The target is small archaeal modifier protein 3 from Methanosarcinales.

Target sequence: MATVTVKLFANLREQAGKAKIEADGHDLKEVLNWLIEKHDGLEELIFDSKGLHPFIHVMVNGISVKDKDGLETILNDGDEIALFPPVSGG

Starting nanobody binder, numbered sequentially: EVQLVESGGGLVQPGGSLTLSCAASGFTVSSYIMAWYRQAPGKKRELVAAIEPDGYTYYMDSVKGRFTISRDNAKNSVYLQMNSLRAEDTAVYYCARFTSDPDDSISWGQGTLVTVSS

Structure prediction before any mutation:
């Protein structure tokens, strides 16, 4: 169980009403599940019917989770999770 | 065609400063989340700083207070001001645009090398 910081950007920040949230979890999946339970409206912005929304950028300490173990990425105390939704011009 | 062209890299001593520039074409920088990433030899590419359309900024902890991301909408350009440079800042720095394109979720520039060495 690690204590981590979740940073929310763009419409995720607006929906949550906060840019920064402290969370506890063993892995990314646990932290994100806690996050959507505590903050109405984040679930559909972060997940689709098959898992993580394909266009959301999820970073752990600046490294994309696609270059790690995805939702199963193990977290350590002091880790930073950043969630960037796509913002397209247009 | 979308293009991102970085410039401003070079050799600098520890404690020194550099300004990186990213000239964009084919899109308007203020309509997207724009970012700087870096990749040191043998390491994975990591997000360094980002700027949202509304001007909200992000910095990784190790660069906070030393680096500043900014944008000039008239020149359609994004900048990274790097101060108090350290050896661990040595990397190829990339300008990036976050997209909703299913085939390419990030548009990348070619990169500019920054070397911090005595």
């Amino acid at each position: 169980m690690a204590t981590v910081t979740v940073k929310l950007f763009a419409n995720l920040r607006e929906q949550a009403g906060k840019a920064k949230i402290e969370a506890d979890g063993h892995d990314l999946k646990e932290v994100l599940n806690w996050l959507i339970e505590k903050h109405d409206g984040l679930e559909e912005l972060i997940f689709d019917s098959k898992g993580l929304h394909p266009f959301i950028h999820v970073m752990v300490n600046g490294i994309s989770v696609k270059d790690k173990d995805g939702l199963e990425t193990i977290l350590n105390d002091g880790d930073e999770i950043a969630l960037f939704p796509p913002v397209s011009g247009g | 065609e979308v293009q991102l062209v970085e410039s401003g890299g070079g050799l600098v001593q520890p404690g020194g400063s550099l300004t990186l520039s990213c000239a964009a074409s084919g899109f308007t920088v203020s309509s997207y989340i724009m970012a700087w990433y870096r990749q040191a030899p043998g390491k994975k590419r990591e997000l360094v700083a980002a700027i949202e359309p509304d001007g909200y900024t992000y910095y990784m902890d190790s660069v906070k207070g030393r680096f500043t991301i900014s944008r000039d909408n008239a020149k359609n350009s994004v900048y990274l001001q790097m101060n108090s440079l350290r050896a661990e800042d040595t990397a190829v720095y990339y300008c990036a645009r976050f997209t909703s394109d299913p085939d390419d979720s990030i548009s990348w520039g070619q990169g500019t090398l920054v070397t911090v060495s005595s």

All structures and effects of mutations described here are computed predictions, not measurements.

## Mutant 1: T57F, F98H

The binder's Thr57, in CDR2, has no steady target contact, while Phe98, in CDR3, packs against target His57 and Phe84. T57F with F98H is predicted to make binding weaker. The mutant cannot be placed reliably, so contacts do not reveal which mutation is responsible.

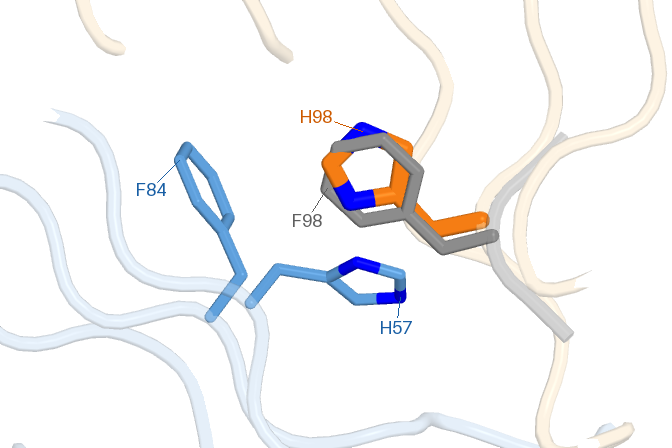
F98H beside target His57 and Phe84, with the old side chain gray, the new one orange and target residues blue. Here and below, any dashes link polar atoms that lie close in one sampled model; a bond that most other predictions lack is treated as absent in the text.

## Mutant 2: Y56R, P102N

In CDR2, Tyr56 lies against target Phe9 and Arg13; in CDR3, Pro102 rests on target Phe55. With Y56R and P102N, binding is expected to decrease relative to the best design so far. The new geometry is uncertain, but arginine may repel target Arg13.

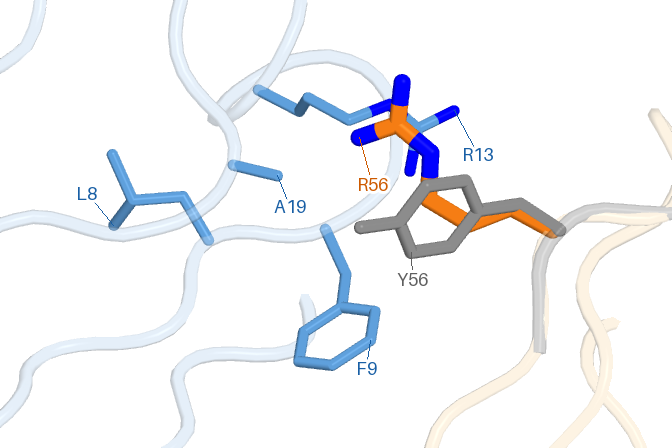
Y56R overlaid on the earlier pose, near target Phe9 and Arg13.

## Mutant 3: Y56Q, S100Y

Binder Tyr56 changes alongside CDR3's Ser100, which contacts target Pro86. The probable result is a large impairment. No dependable arrangement emerges; losing one ring or crowding in another could be responsible.

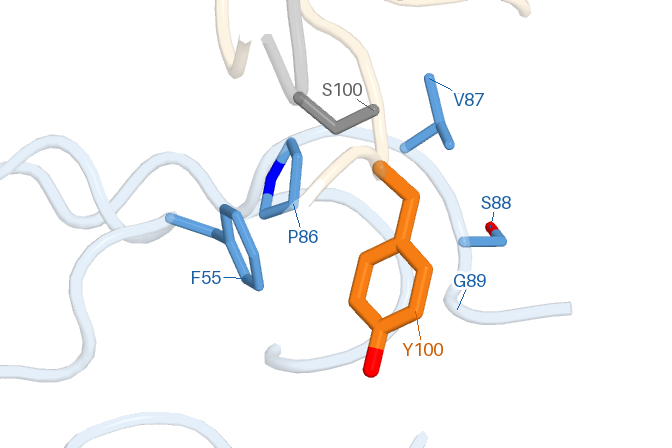
S100Y near target Phe55, Pro86 and Val87.

## Mutant 4: F98W, T99R

These mutations enlarge binder Phe98 and its neighbor Thr99, which grazes target His57 and Pro86. They are predicted to make binding much weaker. The contacts are unresolved, though two bulky replacements may overfill the space around CDR3.

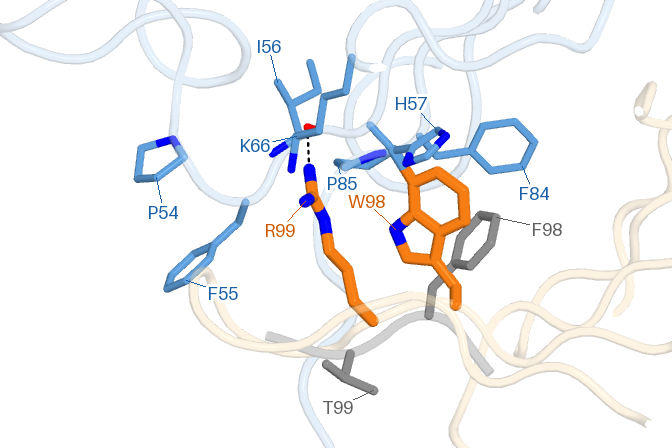
F98W and T99R near target Phe55, His57 and Phe84.

## Mutant 5: E52R, P102Y

Binder Pro102 changes together with CDR2's Glu52. On the target, Glu52 touches Phe9 and Ala10, hydrogen-bonds to the Ala10 backbone and forms a salt bridge with Arg13. Once both are replaced, binding is expected to fall sharply. The pose is uncertain, but charge reversal plausibly turns that salt bridge into a repulsion.

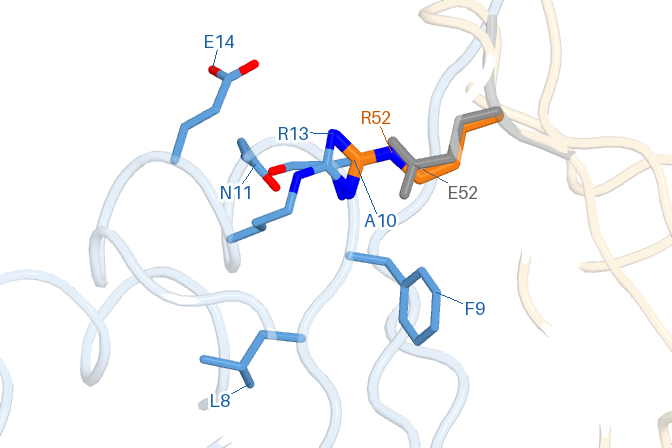
E52R overlaid on the earlier pose, near target Phe9, Ala10 and Arg13.

## Mutant 6: P102F, S105T

Both sites are in CDR3, where Pro102 meets target Phe55 and Ser105 brushes target His57 and Lys66. The pair is a probable wash and is not kept. Binder Phe102 only skims target Phe55, and binder Thr105 has no steady partner. Close packing at position 102 may be dispensable, unless the mutations offset each other.

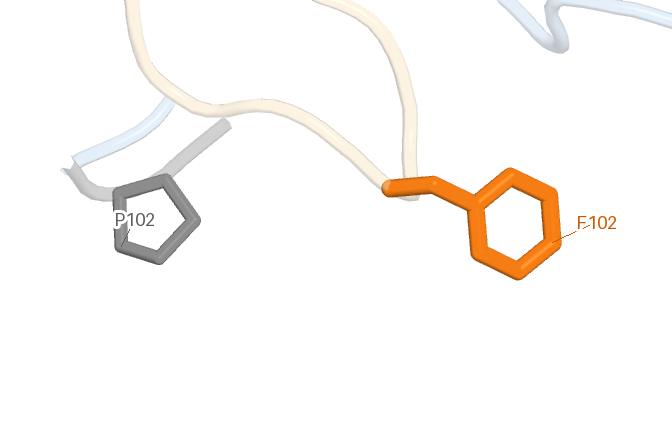
P102F, with the old binder overlaid on the new pose and no target residue near enough to draw.

## Mutant 7: F98L, P102V

Branched aliphatic side chains replace binder Phe98 and Pro102, both of which contact target rings. This is predicted to make binding much weaker. No trustworthy pose results, but leucine may fit target His57 and Phe84 less well than a flat ring does; valine could also reshape the loop.

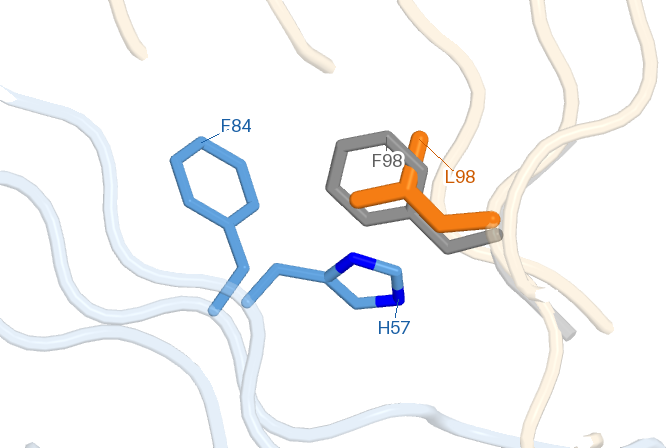
F98L beside target His57 and Phe84.

## Mutant 8: Y56D, S105Y

Binder Tyr56, against target Phe9 and Arg13, becomes acidic, while the lightly engaged binder Ser105 becomes aromatic. Binding is expected to drop far below that of the best design so far. Without a settled structure, lost packing and added bulk both remain possible causes.

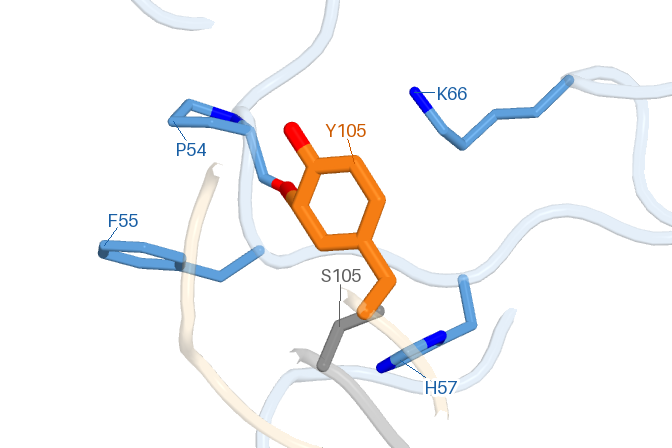
S105Y near target Phe55, His57 and Lys66.

## Mutant 9: Y58R, S105R

CDR2's Tyr58 contacts target Lys7, Phe9 and Phe84, and both touches and hydrogen-bonds to target Glu80. Changing it and binder Ser105 to arginine is a probable severe impairment. The new contacts are unclear, but the pair removes a well-connected ring and may bring positive charges near target Lys7 and Lys66.

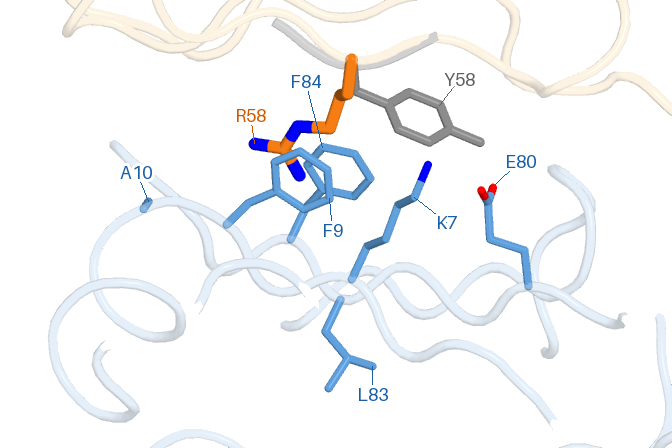
Y58R overlaid on the earlier pose, near target Lys7, Phe9, Glu80 and Phe84.

## Mutant 10: Y56D, S100D

Aspartates replace binder Tyr56, beside target Phe9 and Arg13, and binder Ser100, beside target Pro86. They are predicted to make binding weaker. The new Asp56 forms a salt bridge with target Arg13, while Asp100 only grazes target Phe55, Pro86 and Val87. The ion pair apparently does not repay the lost packing.

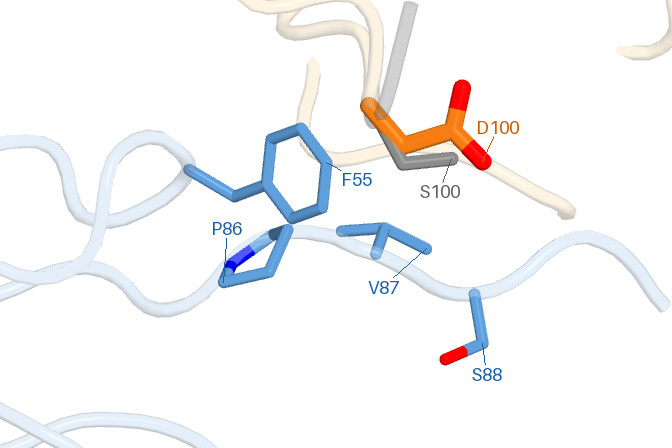
S100D near target Phe55, Pro86 and Val87.

## Mutant 11: F98M, D101Y

Binder Phe98 gives up its ring against target His57 and Phe84, and CDR3's Asp101, with no steady partner, becomes tyrosine. Binding is expected to decrease. The mutant's placement is doubtful; flexible methionine may pack less well, or tyrosine may disturb the loop.

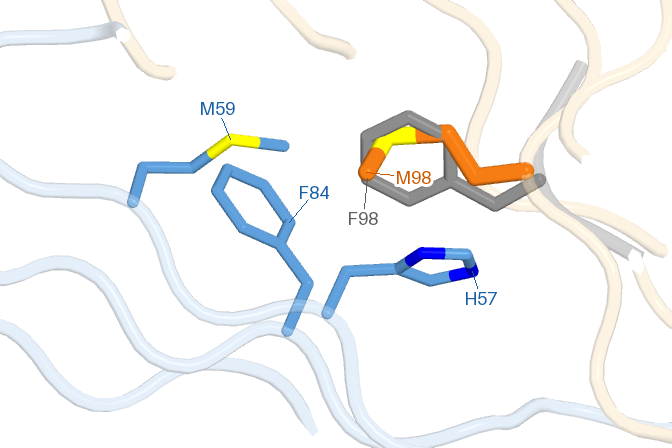
F98M near target His57, Met59 and Phe84.

## Mutant 12: Y56D, F98Y

The binder loses its ring beside target Arg13 and adds a hydroxyl to the one beside target His57 and Phe84. A large impairment is probable. No clear pose emerges. Every mutant lacking Tyr56 fares worse, suggesting that its ring matters, though burying the new hydroxyl could also be costly.

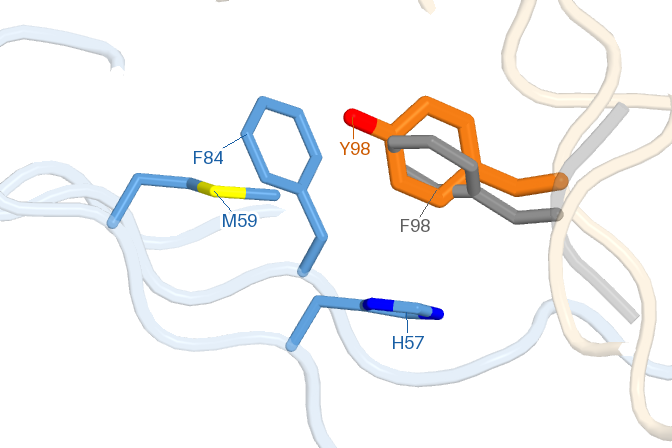
F98Y near target His57, Met59 and Phe84.

## Mutant 13: S100D, S105T

Binder Ser100 sits against target Pro86, and binder Ser105 lightly touches target His57 and Lys66. S100D with S105T is predicted to make binding stronger, and both are carried forward in the best design so far. The new Thr105 hydrogen-bonds to target Lys66, while Asp100 merely brushes target Phe55. That bond may help, but it is absent with the same threonine in mutant 6, so neither mutation earns sole credit.

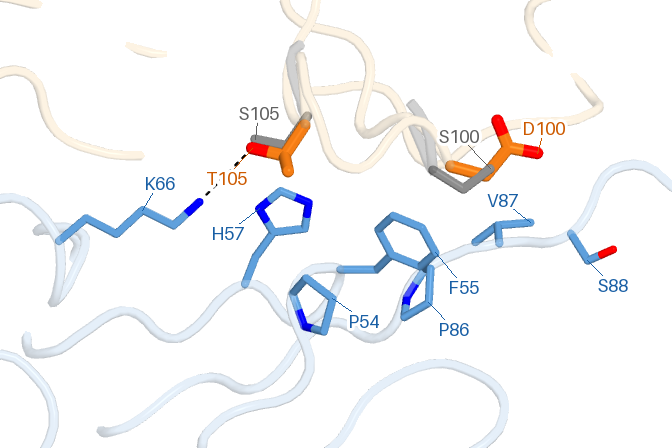
S100D and S105T near target Phe55, His57, Lys66 and Pro86.

## Mutant 14: S31L, A50V

CDR1's Ser31 just reaches target Val87, and CDR2's Ala50 lies against target Phe84. With both enlarged, binding is expected to decrease greatly relative to the best design so far. Binder Leu31 gains a backbone-to-backbone hydrogen bond with target Gly89, and binder Thr105 packs against target His57. Binder Val50 still meets target Phe84, but binder Ile33 and Tyr58 lose that contact, suggesting that valine wedges them away.

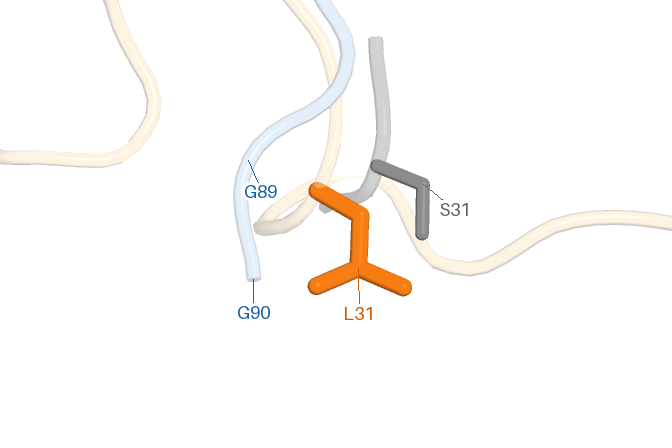
S31L beside target Gly89 and Gly90.

## Mutant 15: I33V, P102D

CDR1's Ile33 spans target Phe84 and Val87, and binder Pro102 touches target Phe55. Replacing them is a probable major impairment. Both new residues keep the same partners, so the contacts do not explain the loss.

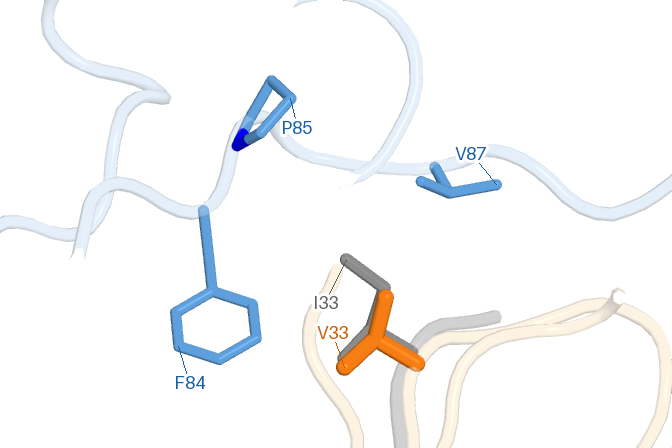
I33V near target Phe84, Pro85 and Val87.

## Mutant 16: D54E, F98H

CDR2's Asp54 forms a salt bridge with target Arg13, and binder Phe98 contacts target His57 and Phe84. D54E with F98H is predicted to make binding stronger, and both are kept.

The new His98 retains both partners, while Glu54 loses the salt bridge and approaches the like-charged target Glu14. Elsewhere, binder Tyr32 gains packing with target Gly89 and binder Tyr58 with target Ala82, while binder Glu52 and Tyr56 stop packing against target Phe9. A shift in seating may explain the gain. Since F98H also occurs in mutant 1, the accompanying changes appear to matter.

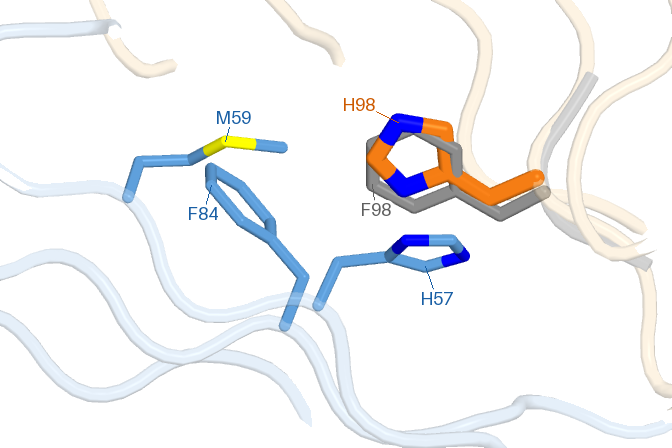
F98H near target His57, Met59 and Phe84.

## What the target wants

The best design overall carries D54E, F98H, S100D and S105T. Its predicted binding is far stronger than the starting design's, with moderate confidence in the modelled interface.

Final sequence: EVQLVESGGGLVQPGGSLTLSCAASGFTVSSYIMAWYRQAPGKKRELVAAIEPEGYTYYMDSVKGRFTISRDNAKNSVYLQMNSLRAEDTAVYYCARHTDDPDDTISWGQGTLVTVSS

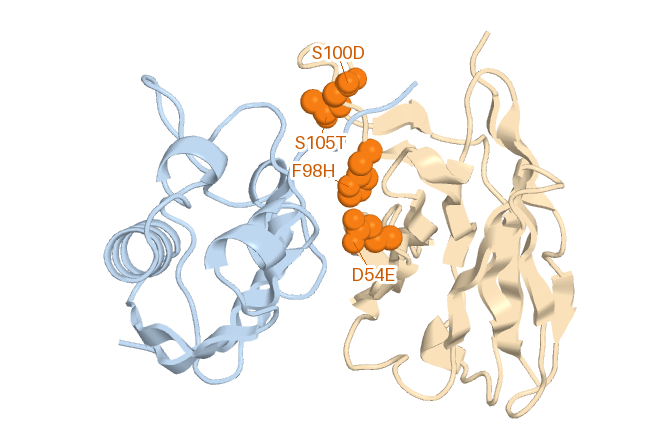
The final complex, with the target pale blue, the binder pale orange and mutated side chains as orange spheres.

The predictions favor a close fit around target Phe84, supplied by the binder's aliphatic Ile33 and framework Leu47, small Ala50, Tyr58 and a compact ring at position 98, phenylalanine or, in a suitable context, histidine. Target Arg13 is best met by an acid at binder position 52 and tyrosine at 56, and target Glu80 by the hydrogen bond from binder Tyr58. Framework Tyr37 and Lys44 extend the interface to target Met59, Ile63 and Asp67. In CDR3, Asp100 and Thr105 are favored together, with the threonine ultimately making a backbone hydrogen bond to target His57.

Because mutations come in pairs, individual preferences remain inferences. The predictions argue against placing arginine near the target's basic residues, removing the binder's rings at 56 or 58, enlarging position 50, or putting larger rings or non-aromatic side chains at 98.